A cysteine set in a loop, right beside an arginine, marks the binding site on the bacillithiol system redox-active protein YtxJ from the Bacteroidota/Chlorobiota group. The binder is a helical miniprotein of 72 residues. Every structure and outcome here is a computer prediction, untested in the laboratory.

Target sequence: MNWIPLTTETQLSEIKESSVTKPVVIFKHSTRCSISAVAKSRLERAAAPETISFYYLDLIKFRDISNRIAADFNVEHESPQVLLIRNGECVYDESHSGISMDEIVDHSN

Starting binder: SNPAERARYARLYKPVRDKYLPLIEAATTQKEKIALLGKMDDELDAMVIKMGVKDDPEASRIQKDMFAFVMQ

Co-folded model of the target and the binder:
């Protein structure tokens, strides 16, 4: 699994643009949270499709970016959370124990 | 560890625990309980960021202790 660190607001603009041609997943993760650690492990154990770009957001270091994502995509913040972005919009989000690679792939087609 | 510092973090975290504990106790599914635990941890994370203590290992340790207590 090749995580792209999401560390800047400029990257949010890049995500919106690239999502026109390739779906993007933003994964919000807390390094203090056992539930986040389980969700991350489950995603990493799955076969990541080459047709999706996976971004990792550290919610402790970059809380301001997390707040910007909630506002920009009109999706209530949760932790852990995945957002699937296509054509600059969030088309699917899921949180906590519902996070699975199979569901992400299903919604990306 | 320092009893006064442990007491300080316990007082800091108590309002969040008090908010979520009755909700977790009332939850009827494991999925709902896990979601509530995630929301509780997220509020604790936000609090330690706001208070400037995110890098204090004692804050992390007490947060994990509270999570384990609530899970029982």
């Amino acid at each position: 699994m090749n995580w792209i660190p999401l560390t800047t607001e400029t990257q949010l603009s890049e995500i919106k643009e690239s999502s026109v041609t390739k779906p993007v997943v933003i994964f919000k993760h807390s390094t203090r949270c056992s539930i986040s650690a389980v969700a991350k492990s489950r995603l990493e154990r799955a076969a990541a499709p080459e047709t999706i770009s996976f971004y990792y957001l550290d919610l402790i270091k970059f809380r301001d970016i997390s707040n910007r994502i909630a506002a920009d995509f009109n999706v209530e913040h949760e932790s852990p959370q995945v957002l699937l972005i296509r054509n600059g919009e969030c088309v699917y989000d899921e949180s906590h124990s519902g996070i699975s690679m199979d569901e992400i792939v299903d919604h990306s087609n | 560890s320092n009893p006064a510092e442990r007491a300080r973090y316990a007082r800091l975290y108590k309002p969040v625990r008090d908010k979520y504990l009755p909700l977790i106790e009332a939850a009827t599914t494991q999925k709902e309980k896990i979601a509530l635990l995630g929301k509780m941890d997220d509020e604790l994370d936000a609090m330690v960021i706001k208070m400037g203590v995110k890098d204090d290992p004692e804050a992390s340790r007490i947060q994990k202790d509270m999570f384990a207590f609530v899970m029982q």

## Round 1

Binder Ala35 rests on target His96. Binder Asp45 hydrogen-bonds to target Ser30 and touches Arg32 and Ile60, while binder Phe67 meets target Ser34 and Ile35. Does A35I/D45V/F67Y bind better or worse than the start?

Far worse, by prediction. No reliable pose emerges, so the culprit is unclear, though valine cannot make the aspartate's hydrogen bond.

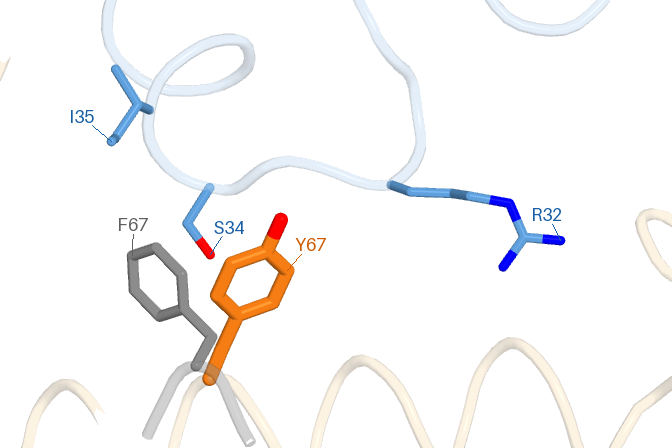
F67Y overlaid on the earlier pose near target Arg32, Ser34 and Ile35, with the old side chain gray, the new orange and the target's residues blue. Only one of the repeated predictions is pictured each time, with dashes for its possible hydrogen bonds; some don't hold up in repeat predictions, and the text doesn't count them.

## Round 2

Binder Gly38, in helix 2, only grazes target Ile35, Ser79 and His96. Does G38A make the binder less sticky?

No, it is predicted to be stickier, and becomes the running best. Ala38 settles against target Ile35 and His96. Its methyl probably fills a small gap, and alanine also suits a helix better than glycine.

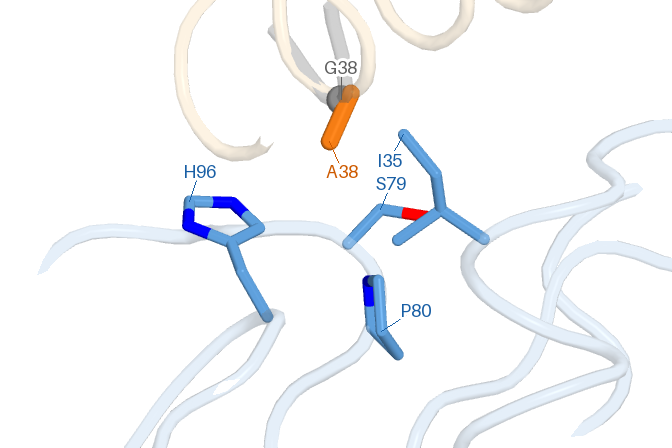
G38A with target Ile35, Ser79, Pro80 and His96.

## Round 3

Binder Ile49 lies against target Ile60 and Arg63. In what direction, if any, does I49E move binding?

Steeply downward, in the model. Glu49 scarcely reaches target Ile60 and forms no salt bridge with Arg63. This spot seems to need nonpolar contact, despite the positive charge nearby.

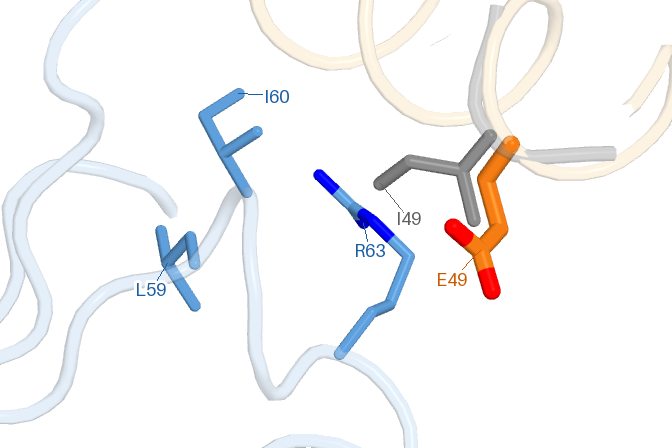
I49E with target Leu59, Ile60 and Arg63.

## Round 4

Binder Ala35 touches target His96, and binder Leu37 brushes target Ile35. Does A35Y/L37F help, hurt or do neither?

It hurts predicted binding badly. The rings find no new partners, and binder Asp45 slips off target Arg32. Their bulk may shift helix 2.

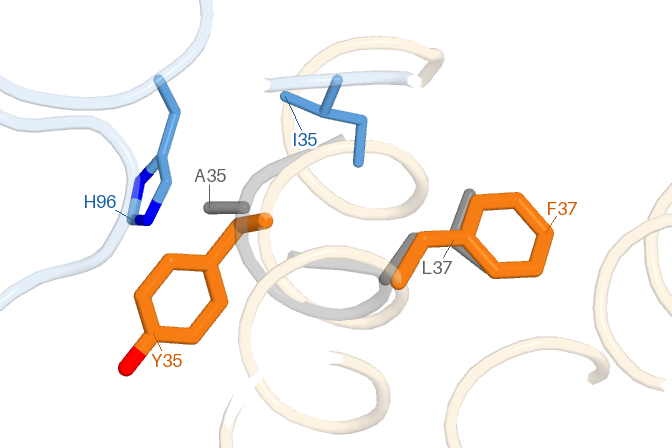
A35Y/L37F with target Ile35 and His96.

## Round 5

Binder Asp42 forms a salt bridge with target Arg63, hydrogen-bonds to His77 and touches Ser79. Is there any binding penalty from D42E?

Yes, a penalty is predicted. Glu42 keeps the same partners, so the contacts do not explain it. Perhaps the longer side chain fits with more strain.

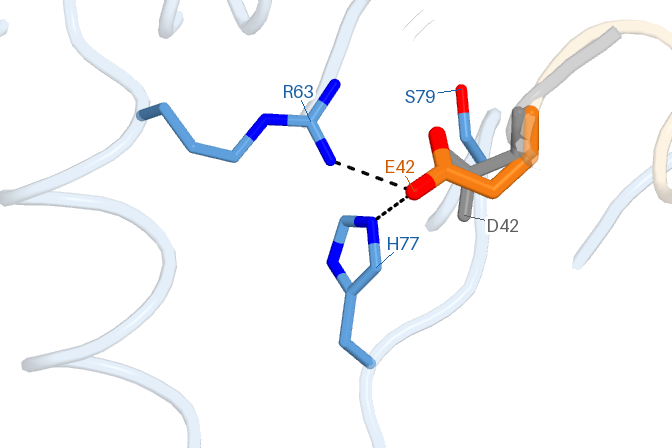
D42E with target Arg63, His77 and Ser79.

## Round 6

Binder Tyr13, in helix 1, and Ser60, in helix 3, both skim target Arg32. Does Y13F/S60R bind better or worse than the running best?

The prediction is much worse, with no dependable pose. The new arginine might repel target Arg32, but the lost tyrosine hydroxyl could matter too.

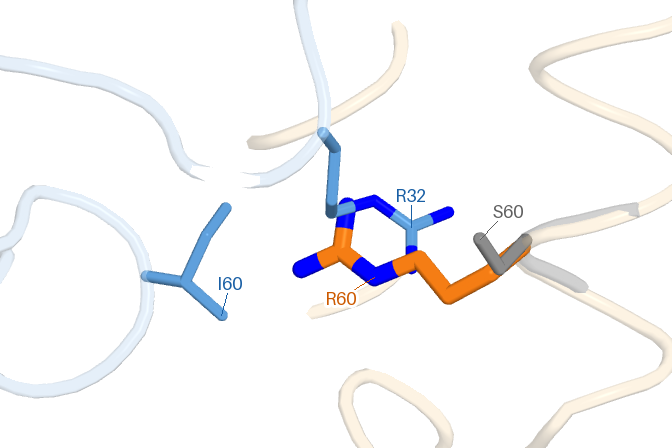
S60R overlaid on the earlier pose near target Arg32 and Ile60.

## Round 7

Binder Lys39 forms a salt bridge with target Glu78, and binder Asp41 rests on target Cys33. Does K39Q/D41T make the binder less sticky?

Yes, far less in the model, which cannot place it with certainty. Glutamine gives up the charge pairing, and threonine is a poor helix former; either could contribute.

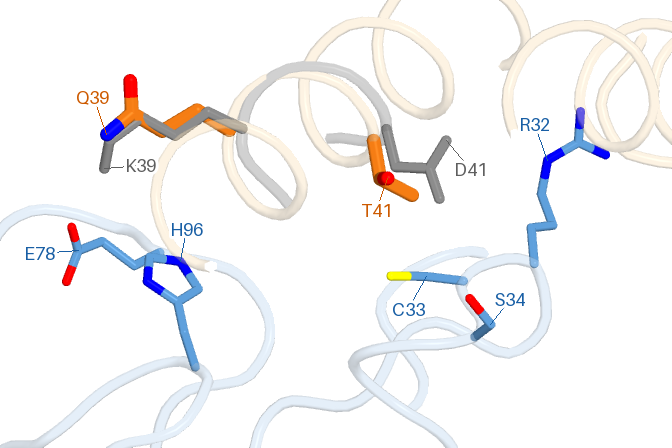
K39Q/D41T overlaid on the earlier pose near target Cys33 and Glu78.

## Round 8

Binder Ala35 sits against target His96, and binder Gln63 now hydrogen-bonds to target Arg32. Which way, if any, does A35P/Q63I move binding?

Predicted binding drops sharply. Both new residues nearly lose their partners, although binder Ser60 picks up a hydrogen bond to target Arg32. Proline may distort helix 2, and isoleucine's side chain cannot hydrogen-bond.

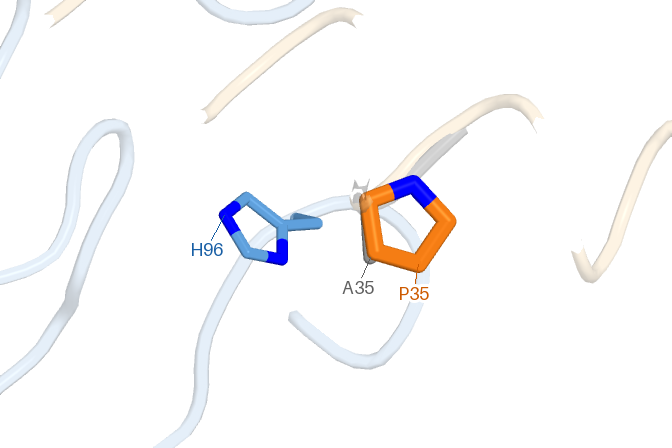
A35P with target His96.

## Round 9

Binder Asp41 contacts target Cys33, and binder Ile49 covers target Ile60 and Arg63. Is D41V/I49D helpful, harmful or neutral?

Very harmful, by prediction, and the pose is uncertain. An acid at position 49 echoes round 3, though the valine may share the blame.

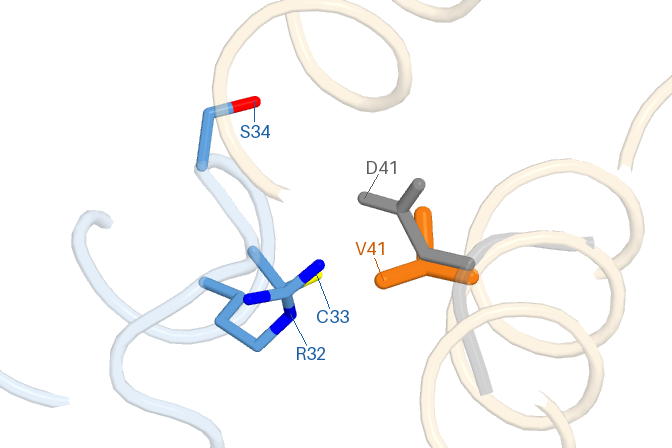
D41V overlaid on the earlier pose near target Arg32, Cys33 and Ser34.

## Round 10

Binder Asp41 touches target Cys33, the binder's loop residue Lys54 meets target Ile60, and binder Ser60 grazes target Arg32. Any penalty from D41M/K54M/S60Y?

Yes, a large computed penalty. The methionines keep the old partners, Met54 adds a backbone hydrogen bond with target Arg32, and Tyr60 leans on that arginine as binder Asp45 leaves it. These contacts offer no clear explanation.

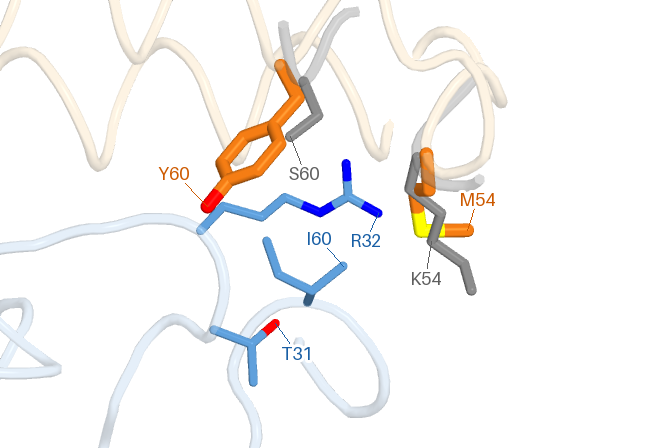
K54M/S60Y with target Thr31, Arg32 and Ile60.

## Round 11

Binder Ser60 lightly touches target Arg32, to which binder Gln63 hydrogen-bonds. Does S60T/Q63D bind better or worse than the running best?

Better, the model says, and both replacements carry forward. Thr60 takes over hydrogen bonding to target Arg32. Asp63 nestles against target Cys33 and Ser34, bonding to the serine's backbone and side chain, while binder Phe67 regains contact with that serine. A short carboxylate plausibly suits this start of a target helix, but neither replacement is tested alone.

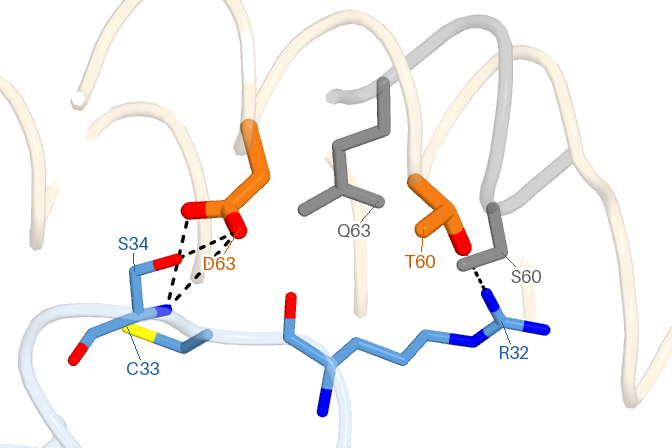
S60T/Q63D with target Arg32, Cys33 and Ser34, the old binder overlaid on the new pose.

## Round 12

Binder Phe67 covers target Ser34, Ile35 and Val38. Does F67R make the binder less sticky?

Yes, it is expected to be less sticky. Arg67 turns to target Arg32 and hydrogen-bonds to its backbone, which apparently cannot make up for leaving a largely nonpolar patch.

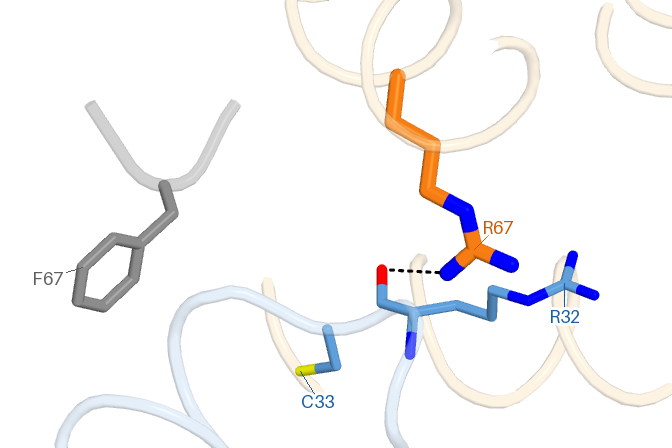
F67R with target Arg32 and Cys33, the old binder overlaid on the new pose.

## Round 13

Binder Leu37 and Ala38 touch target Ile35, with Ala38 also meeting His96. Binder Asp45 bonds to target Ser30 beside Ile60. Where does L37H/A38S/D45V take binding?

Far downward in the prediction, leaving no trustworthy pose. More polar groups beside target Ile35 could be responsible, as could losing the aspartate's hydrogen bond.

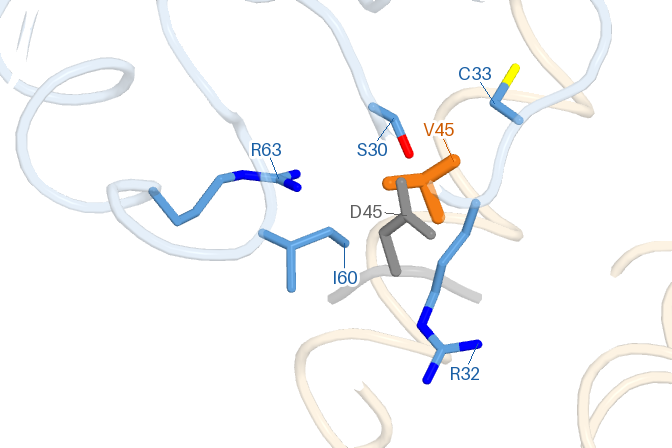
D45V overlaid on the earlier pose near target Ser30, Arg32 and Ile60.

## Round 14

Binder Ala35 contacts target His96, and binder Ala46 just reaches target Arg63. Does A35R/A46L help, hurt or do neither?

Neither; predicted binding is about equal, and the running best stands. Leu46 lies against target Arg63, but Arg35 only skims His96 and binder Thr60 loses its bond to target Arg32. Gains and losses may cancel.

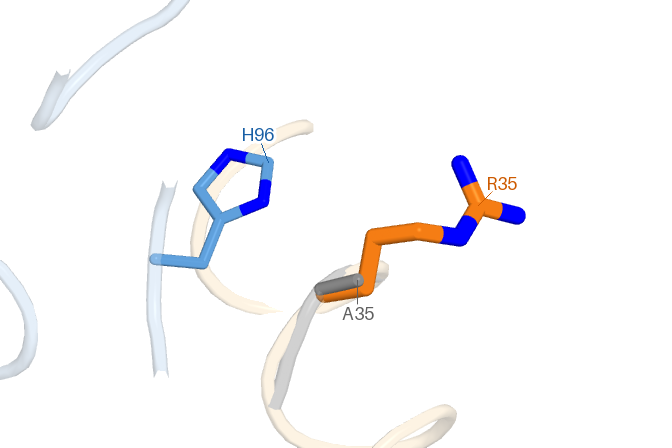
A35R with target His96.

## Round 15

Binder Ala38 fits against target Ile35 and His96, while binder Asp63 engages target Cys33 and Ser34. Any penalty from A38T/D63E?

Yes, a heavy one is predicted. Thr38 adds contact with target Pro80 and a hydrogen bond to His96. Glu63 trades its hold on target Ser34 for a salt bridge with Arg32, and binder Leu37 and Phe67 leave target Ile35. The larger side chains may unseat the binder.

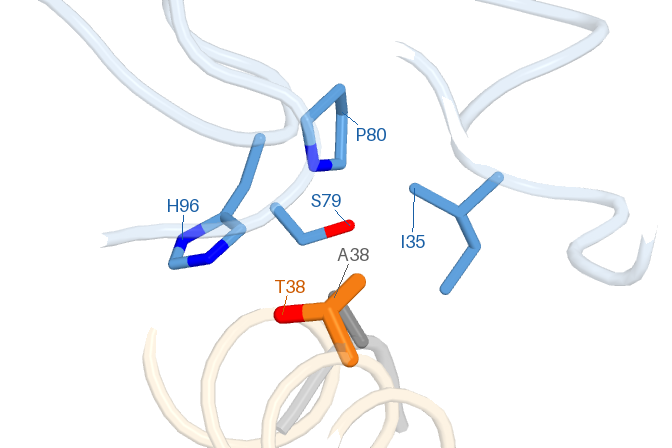
A38T with target Ile35, Ser79, Pro80 and His96.

## Round 16

Binder Asp45 bonds to target Ser30 and touches Ile60; the binder's loop residue Asp56 brushes target Arg32. Does D45Y/D56W bind better or worse than the running best?

Much worse, as computed, with no convincing pose. Swapping acids for large rings near target Arg32 may cost both room and charge attraction.

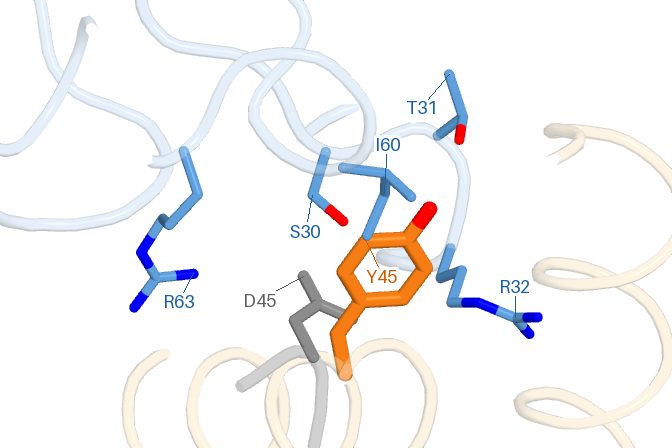
D45Y overlaid on the earlier pose near target Ser30, Arg32 and Ile60.

## Round 17

Binder Asp41 and Asp63 both meet target Cys33, and Asp63 also bonds to target Ser34. Does D41S/D63E make the binder less sticky?

Yes, far less, by prediction. Ser41 keeps its contact, but Glu63 again turns to target Arg32, and binder Leu37 and Phe67 again leave target Ile35. The repeat of round 15 casts suspicion on glutamate's extra length.

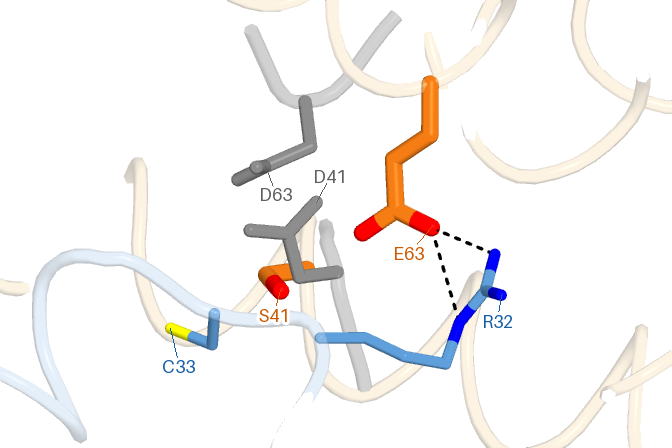
D41S/D63E with target Arg32 and Cys33, the old binder overlaid on the new pose.

## Round 18

Binder Pro15, in helix 1, and Glu43, in helix 2, have no lasting target contact, while binder Ala46 grazes target Arg63. Which way, if any, does P15A/E43R/A46L move binding?

Upward, in the model, and all three replacements are kept. Only Leu46 contacts the target, lying against Arg63. It brought no net gain alongside A35R, so credit is uncertain; removing a helical proline may also steady the fold.

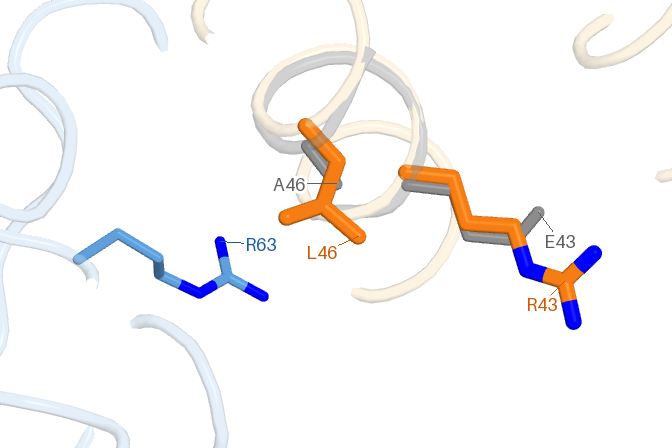
E43R/A46L with target Arg63.

## What the target wants

The best design overall comes from round 18 and carries P15A/G38A/E43R/A46L/S60T/Q63D. It is predicted to bind far better than the start, with a confidently modelled interface.

Final binder: SNPAERARYARLYKAVRDKYLPLIEAATTQKEKIALLAKMDDRLDLMVIKMGVKDDPEATRIDKDMFAFVMQ

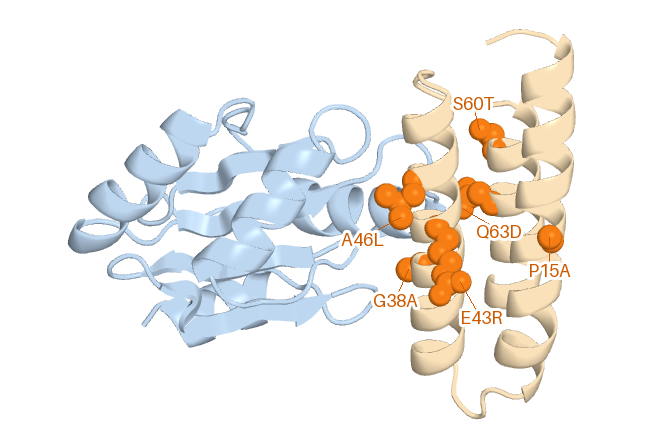
The final complex, with the target pale blue, the binder pale orange and side chains that differ from the start as orange spheres.

The predictions favor a binder whose helix 2 carries most of the interface. It presents a small alanine at 38 to target Ile35 and His96, a short acid at 42 to Arg63 and His77, and a nonpolar side chain at 49 to Ile60. Binder Ile34, Ala35, Leu37, Leu46 and Val48 extend the packing. Binder Lys39 pairs with target Glu78, Asp41 meets target Cys33, and Asp45 bonds to target Ser30 and joins binder Asp55 in pairing with target Arg32. Positions 39, 41 and 45 are changed only in combinations, all predicted to be much weaker.

On helix 3, the predictions favor aspartate at 63 for target Ser34, introduced together with threonine at 60, and phenylalanine at 67 over target Ile35 and Val38. They argue against charge at 49 or 67, against lengthening the aspartates at 42 and 63, and, less certainly, against proline or extra aromatic bulk on the binding face of helix 2.